The target is an aminomethyltransferase folate-binding domain-containing protein from Chloroflexota.

Target sequence: MKKQPIKNSALNFSLIENGAAMIEHDGWNIAANFGNIEDELNAANNSVAISDISSLSKYKIYMPKLNDFLVRNGDDLRIGEVRKDNLTDHSHTVVHTTARLSIDELWVTSKTSRSSEKIKATYSNHDSGVELFEMTSALTGIRILGPDATLLLSELTDLNIGLNALRNLTTAQSMFLQVHGLLIRNDLINTPTYDLFIDRSYGIYAWEAIMDLGARHNAKLVGVECINQLESNI

Starting nanobody, numbered sequentially along the chain: QLQLVESGGGLVQAGGSLRLSCTASGSVIVMGWFRQGPGKEREFVAYITVLPGGTYYADSVKGRFTISRDNAKNTLYLQMNSLKSEDTAVYYCAALPDDYGDLGIVWGKGTRVTVSS

Predicted starting complex, target first:
Amino acid sequence: MKKQPIKNSALNFSLIENGAAMIEHDGWNIAANFGNIEDELNAANNSVAISDISSLSKYKIYMPKLNDFLVRNGDDLRIGEVRKDNLTDHSHTVVHTTARLSIDELWVTSKTSRSSEKIKATYSNHDSGVELFEMTSALTGIRILGPDATLLLSELTDLNIGLNALRNLTTAQSMFLQVHGLLIRNDLINTPTYDLFIDRSYGIYAWEAIMDLGARHNAKLVGVECINQLESNI
Amino acid sequence: QLQLVESGGGLVQAGGSLRLSCTASGSVIVMGWFRQGPGKEREFVAYITVLPGGTYYADSVKGRFTISRDNAKNTLYLQMNSLKSEDTAVYYCAALPDDYGDLGIVWGKGTRVTVSS
Repeated sequence: MKKQPIKNSALNFSLIENGAAMIEHDGWNIAANFGNIEDELNAANNSVAISDISSLSKYKIYMPKLNDFLVRNGDDLRIGEVRKDNLTDHSHTVVHTTARLSIDELWVTSKTSRSSEKIKATYSNHDSGVELFEMTSALTGIRILGPDATLLLSELTDLNIGLNALRNLTTAQSMFLQVHGLLIRNDLINTPTYDLFIDRSYGIYAWEAIMDLGARHNAKLVGVECINQLESNI
Repeated sequence: QLQLVESGGGLVQAGGSLRLSCTASGSVIVMGWFRQGPGKEREFVAYITVLPGGTYYADSVKGRFTISRDNAKNTLYLQMNSLKSEDTAVYYCAALPDDYGDLGIVWGKGTRVTVSS
């Protein structure tokens, strides 16, 4: 049986060019750091950190009677809202993010592909007509994080007033750099944090524009070691 | 499955020039050149994006090497000027396919460049 090839983000060549120390995680080549984790942490806490999150597991779930499902489960997730959920699997707790995109659509992301069967079982086995789409490979993910992240994001879209109204744990679909994107706000450690998902083919275009605009905000590229340290400081 | 076919390597005197070519058999998001010198790890040289066509270079080759692409022929070029003995390496074409069914980097077989003093 052939070993599955290691997966690479559309941003891979840019990560390497910018000095990323690459590691394998969950079947992907990802950036561990960019040479100075203290500079990365400083950017996340005091200016802007930019991260490639393309390796996040991503699912779109279509459920024709989603509102009935939510009500039945005592769940009040509204359109445009985001929630952190916990899955416990053999004494491991895995956090995943659930966003309601419309009357009948959910968006789910996870740091690990190991949760995929439980996520599928949660939604696919309840009602007929439910469809789950594996979106992980189809989309580039870019995280913009830090005290000045909202200012940087406002330069990517014409809807500055809408962005000022985009509160923590909300989602929006809009045009970013003339490309359709899904934006999720889910703050890490009380720091503004925005996850932008765009078609893989436009990922490098968006990434390069974000880095160029980020320069005036002292933005730094950050790896998974920085993100993990931020998440561990609870 | 995406294939990359390289050409243009050879022996050249220091200060000379050489042009490498690489043709891709299918759609790509990014193409680039990497190299591996004797006893060294493979290192980045340059890459070009298909959209919007941005070019990027390692510090060691800036101002001496120029990467370009002929979109109609799906062919990548590396113009290497002012060659130094330190540029001696096997040069590998690399690409990320515009097909997300297989997210592996595709590598060419490599073409050898030897710079003599």

All structures and outcomes described here are model predictions, not experimental measurements.

Trial 1 changes the binder's tyrosine 100 to proline in CDR3, where the tyrosine rests against the target's Ser137 and Ala138. Predicted affinity increases, and the variant becomes the parent, the design on which further edits are made. Pro100 still touches Ser137 and adds a backbone hydrogen bond to it. The backbone of binder Pro97 gains a hydrogen bond to target Arg200, while binder Tyr56 loses one to target Glu208. Proline may stiffen the loop in a shape that presents its backbone to these polar partners.

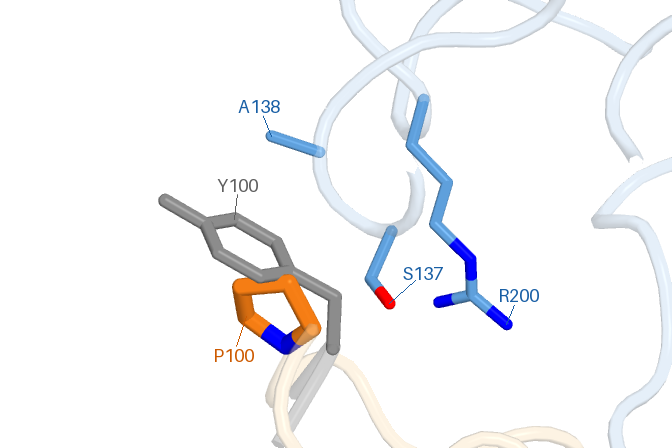
Tyrosine 100 to proline, with the old side chain in gray, the new one in orange, and target Ser137, Ala138 and Arg200 in blue. The close-ups each come from a single predicted structure, whose polar contacts are dashed; some don't hold up in repeat predictions, and the text doesn't count them.

Trial 2 takes leucine 51 to lysine in CDR2. The leucine only grazes target Ser201, Tyr202 and Tyr205. The edit is computed to be neutral, and the parent stays. Lys51 lies against Tyr202, so its long hydrocarbon stem can probably stand in for leucine.

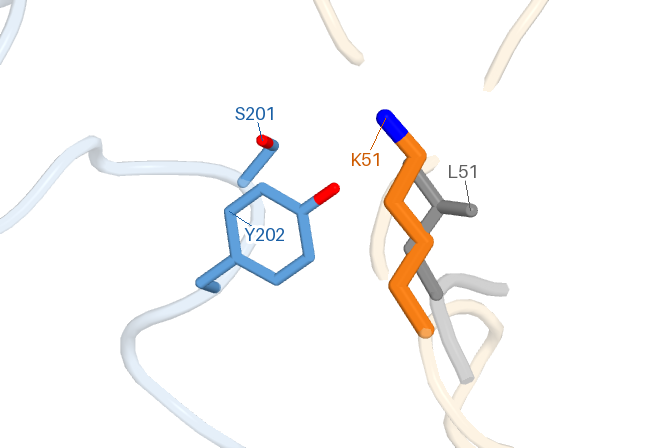
Leucine 51 to lysine, beside target Ser201 and Tyr202.

Trial 3 changes tyrosine 47 to leucine, just before CDR2. The tyrosine covers Phe13, Ser14 and Glu17 on one target helix and hydrogen bonds to Glu208 on another. This variant is expected to be a much weaker binder and is dropped. It cannot be placed reliably on the target, but leucine is shorter and has no hydroxyl, so it probably cannot span the same surface.

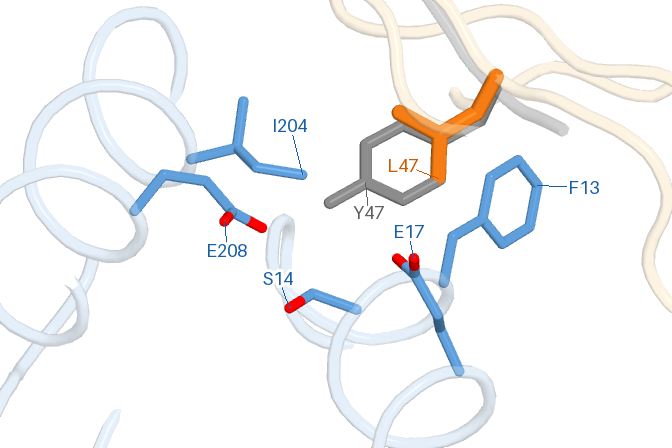
Tyrosine 47 to leucine, with target Phe13, Ser14, Glu17 and Glu208.

Trial 4 takes the same tyrosine 47 to lysine, replacing the ring that lies between target Phe13, Glu17 and Glu208. Predicted affinity decreases sharply, and Tyr47 stays. No dependable binding geometry emerges. Although two target glutamates are close by, a positive charge apparently cannot replace the broad aromatic surface that both edits at this position remove.

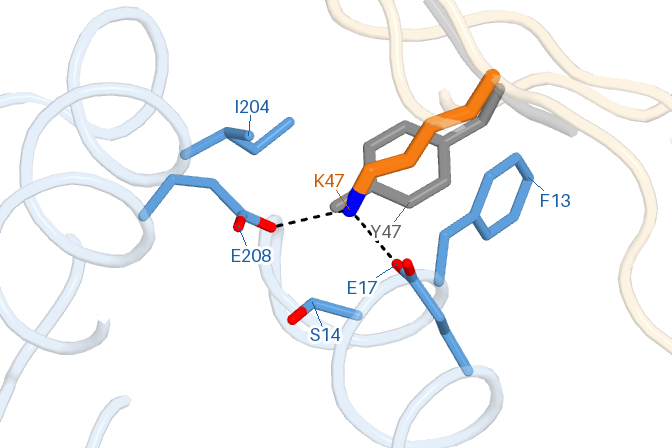
Tyrosine 47 to lysine, with target Phe13, Ser14, Glu17 and Glu208.

Trial 5 changes alanine 95 to leucine at the base of CDR3, where the alanine makes only faint contact with target Phe13. The edit is computed to be strongly unfavorable and is not kept. The resulting complex is too uncertain to give contacts. A larger side chain may crowd the base of the loop and displace its neighbors.

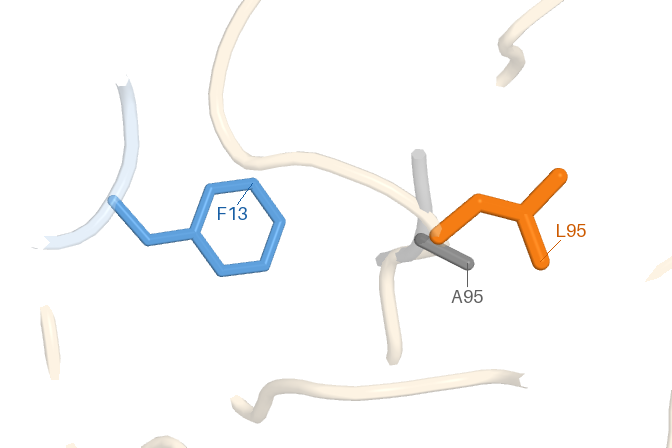
Alanine 95 to leucine, overlaid on the parent's pose near target Phe13.

Trial 6 takes isoleucine 29 to leucine in CDR1, where the isoleucine touches target Ala10, Arg200 and Ser201. The edit is expected to enhance affinity, and this variant becomes the parent. Leu29 touches the same residues, while the hydrogen bond to target Glu208 passes from binder Tyr47 to Tyr56. The contacts do not explain the gain, though the different branching may give a more comfortable fit.

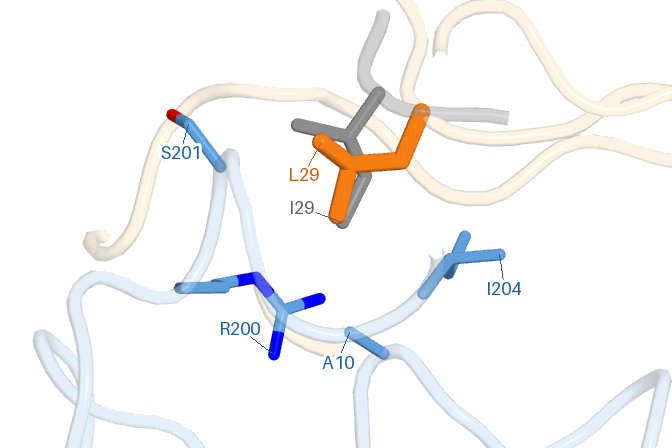
Isoleucine 29 to leucine, among target Ala10, Arg200, Ser201 and Ile204.

Trial 7 combines valine 30 to tyrosine in CDR1 with leucine 103 to tryptophan in CDR3. Val30 sits against target Phe13 and Ile204. Leu103 contacts target Lys7, Trp28, Ser137 and Arg200, and its backbone hydrogen bonds to target Asn8. Together the edits are expected to reduce affinity greatly, and neither is kept. The variant has no reliable bound arrangement. Both edits add bulk where the interface is already filled, so crowding is plausible, but this trial cannot separate their effects.

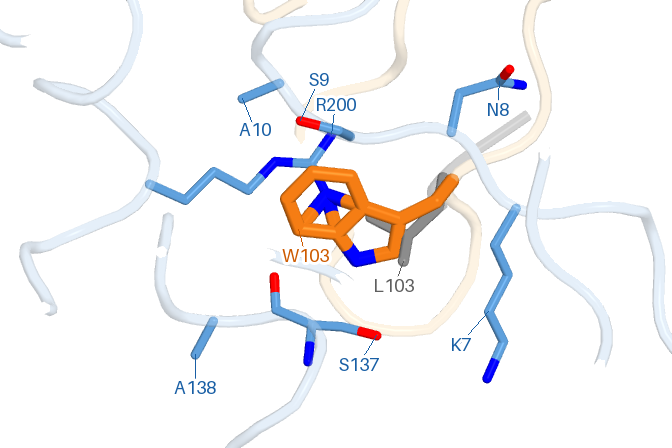
Leucine 103 to tryptophan, near target Lys7, Asn8, Ser137 and Arg200.

Trial 8 makes two edits in CDR2, proline 52 to glycine and glycine 54 to arginine. Pro52 leans on target Tyr205, while Gly54 has no lasting contact with the target. Predicted affinity increases, and both edits enter the parent. Gly52 gives up the Tyr205 contact, but Arg54 lies along target Glu208 and forms a salt bridge with target Asp212. Reaching this acidic helix face with a polar side chain may help, as may a more flexible turn, and neither edit can be credited alone.

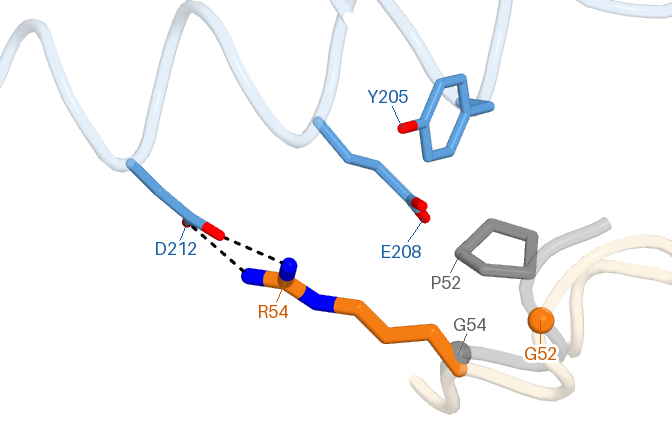
Proline 52 to glycine and glycine 54 to arginine, with target Tyr205, Glu208 and Asp212.

Trial 9 changes alanine 94 to phenylalanine at the entry to CDR3, where the alanine sits directly against target Phe13. A far weaker binder is expected, so the parent stands. The model finds no convincing placement for the variant. Phe13 is already surrounded by binder side chains, and another ring probably takes up the space it needs.

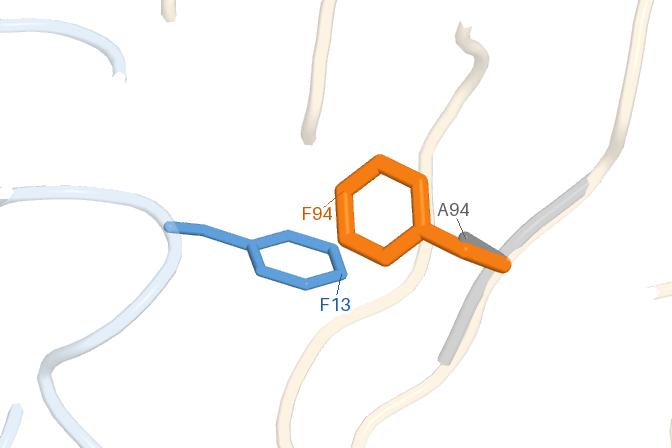
Alanine 94 to phenylalanine, overlaid on the parent's pose beside target Phe13.

Trial 10 pairs aspartate 98 to glutamate with glycine 104 to aspartate, both in CDR3. Asp98 just brushes target Arg200 and Ser201, and Gly104 does the same to target Ile6 and Asn8. Predicted affinity is essentially unchanged, and the edits are not carried forward. Glu98 hydrogen bonds to Ser201, while Asp104 only skims target Pro5, Ile6 and Asn8. A hydrogen bond at the rim may gain little because it competes with water, though the edits could also offset each other.

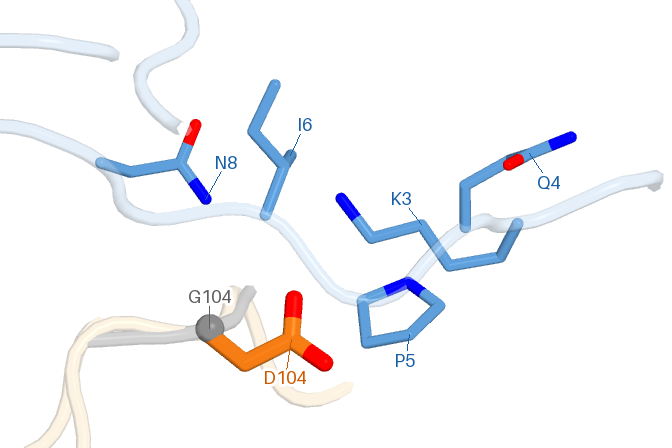
Glycine 104 to aspartate, alongside target Pro5, Ile6 and Asn8.

Trial 11 combines arginine 54 to serine with leucine 96 to glutamate. Arg54 engages target Glu208 and Asp212, and Leu96, in CDR3, rests on target Ala10 and Phe13. The pair is computed to be unfavorable and is set aside. Ser54 hydrogen bonds to Glu208 but loses the salt bridge. Glu96 keeps the leucine's partners and hydrogen bonds to the Phe13 backbone. Binder Leu29 and Val30 also lose contact with target Ala10 and Ile204, respectively. Placing a carboxylate against a nonpolar patch is a likely cost, but the shorter side chain at 54 may contribute.

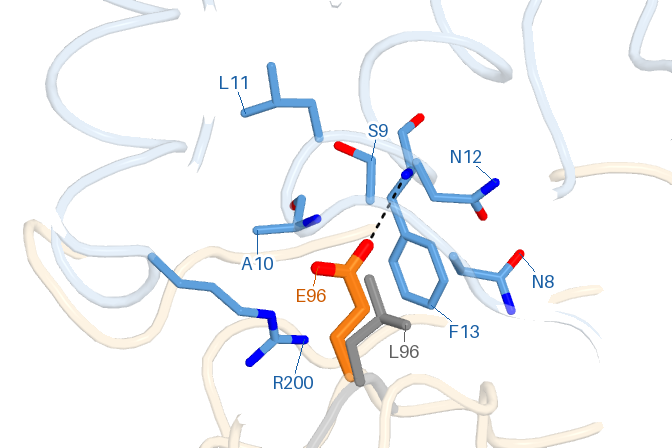
Leucine 96 to glutamate, near target Asn8, Ala10, Phe13 and Arg200.

Trial 12 takes tyrosine 56 to lysine, just after CDR2. The tyrosine touches target Glu17 and hydrogen bonds to target Glu208. The variant is expected to bind about as well as the parent, which is retained. Lys56 still touches Glu17, and binder Tyr47 takes over the bond to Glu208. Elsewhere, binder Leu29 leaves target Ala10, and binder Pro97 loses its bond to target Arg200. Compensation by Tyr47 and the acidic surroundings may explain why lysine is tolerated.

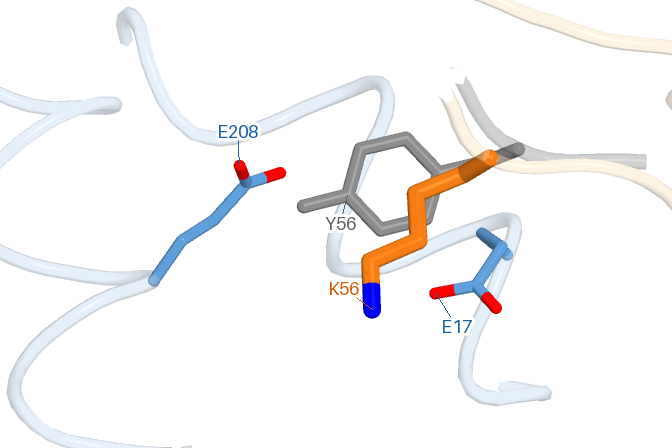
Tyrosine 56 to lysine, with target Glu17 and Glu208.

Trial 13 changes aspartate 98 to serine, at the CDR3 position that lightly meets target Arg200 and Ser201. The computed effect is negligible, and Asp98 stays. Ser98 makes only marginal contact with Arg200, which suggests that this position contributes little with or without a negative charge.

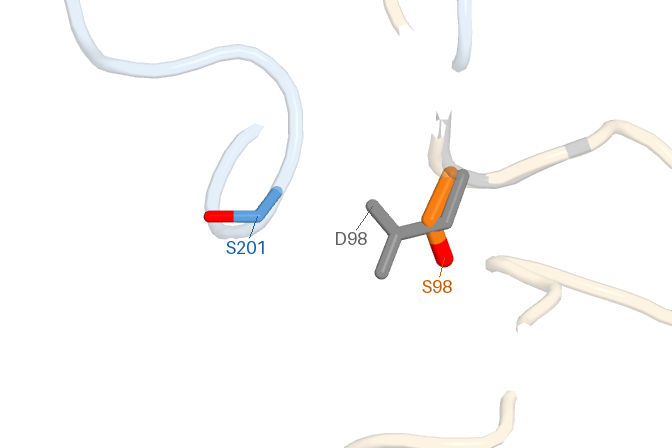
Aspartate 98 to serine, next to target Ser201.

Trial 14 takes arginine 54 to histidine, replacing the side chain that lies on target Glu208 and pairs with target Asp212. Predicted affinity holds about level, so the parent keeps arginine. His54 touches Glu208 and hydrogen bonds to it, with no bridge to Asp212. The salt bridge therefore seems dispensable when another sizeable polar side chain engages this helix.

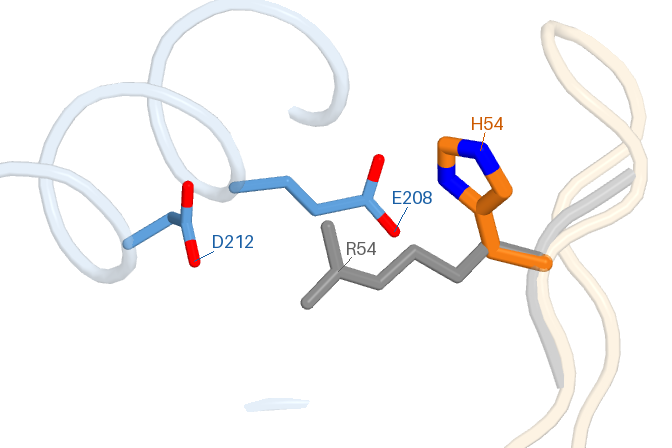
Arginine 54 to histidine, with target Glu208 and Asp212.

Trial 15 changes leucine 96 to methionine, where the leucine covers target Ala10 and Phe13. The edit is expected to leave affinity much the same and is not adopted. Met96 keeps both partners and extends to target Asn8 and Ser9, while binder Leu29 loses touch with Ala10. Either nonpolar side chain appears to cover this patch adequately.

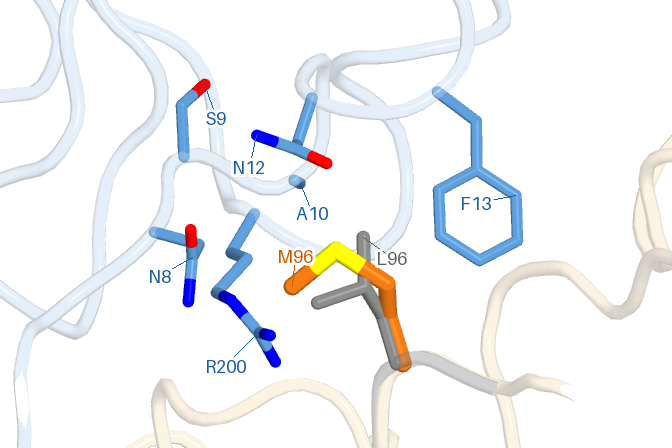
Leucine 96 to methionine, near target Asn8, Ser9, Ala10 and Phe13.

Trial 16 changes leucine 103 to tryptophan on its own. The leucine fits among target Lys7, Trp28, Ser137 and Arg200, with its backbone bonded to target Asn8. Predicted affinity decreases, and Leu103 stays. Trp103 preserves the backbone bonds, still touches Lys7 and Ser137, and adds a hydrogen bond to Ser137. However, it loses Trp28 and Arg200, and binder Val30 loses target Ile204, so the rigid indole probably fits less well. The larger drop in trial 7 suggests that tyrosine at 30 does additional harm, although the two trials have different parents.

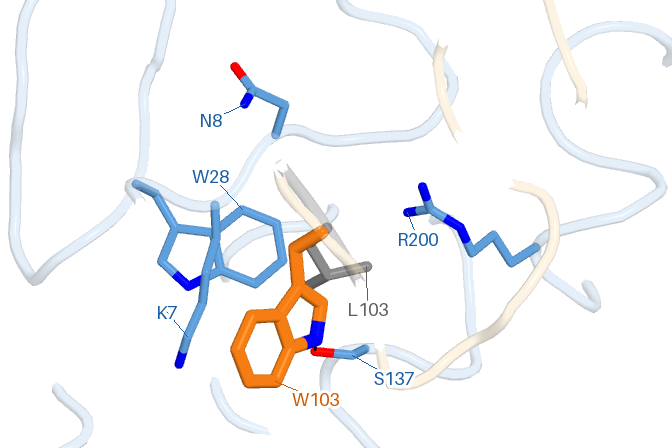
Leucine 103 to tryptophan, among target Lys7, Asn8, Trp28, Ser137 and Arg200.

Trial 17 combines methionine 31 to aspartate, at the end of CDR1, with alanine 95 to arginine. Both original residues scarcely reach target Phe13. The combination is computed to be highly unfavorable, and the parent is unchanged. No trustworthy complex is obtained. These positions likely support the nanobody's own structure, where charge or added bulk could disturb the loops, but the share of each edit is unknown.

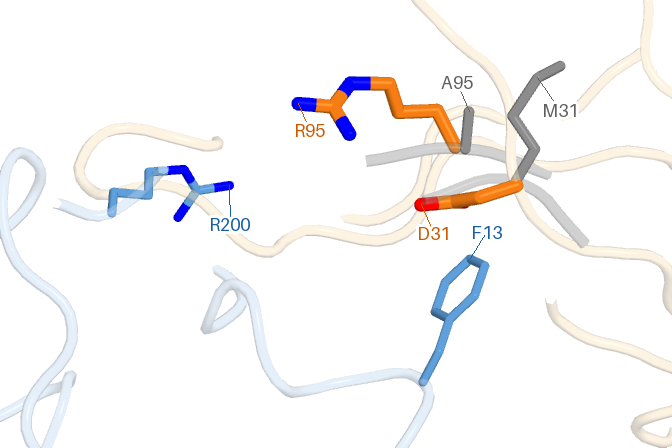
Methionine 31 to aspartate and alanine 95 to arginine, overlaid on the parent's pose near target Phe13 and Arg200.

The best design overall comes from trial 8 and is expected to be a much stronger binder than the start. It carries isoleucine 29 to leucine, proline 52 to glycine, glycine 54 to arginine and tyrosine 100 to proline.

Final sequence: QLQLVESGGGLVQAGGSLRLSCTASGSVLVMGWFRQGPGKEREFVAYITVLGGRTYYADSVKGRFTISRDNAKNTLYLQMNSLKSEDTAVYYCAALPDDPGDLGIVWGKGTRVTVSS

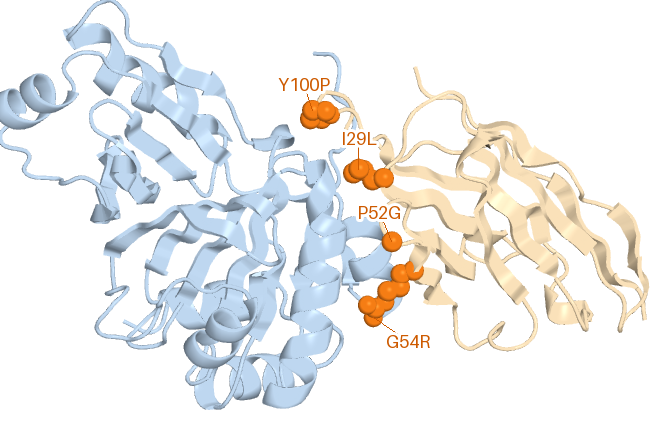
The whole final complex, with the target in pale blue, the binder in pale orange, and side chains that differ from the start as orange spheres.

Against this target, the predictions favor a closely fitted nonpolar surface around target Phe13, formed by binder Val30, Phe34, Tyr47, Ala94, Leu96 and Ile105. They favor an aromatic tyrosine at 47, small residues at 94 and 95, and leucine or methionine at 96. Next to this patch, they prefer leucine at 29 against target Ala10 and Arg200, proline at 100 against target Ser137, and leucine at 103, whose backbone pairs with target Asn8. Toward the target's acidic Glu208 and Asp212, they favor arginine or histidine at 54, together with glycine at 52. Binder positions 51, 56 and 98 tolerate the polar replacements tried, without a predicted gain. The edits to avoid are those that remove the ring at 47 or add bulk at 94, 95 or 103. On the less certain evidence of paired edits, the predictions also disfavor a large ring at 30 and a negative charge at 31 or 96.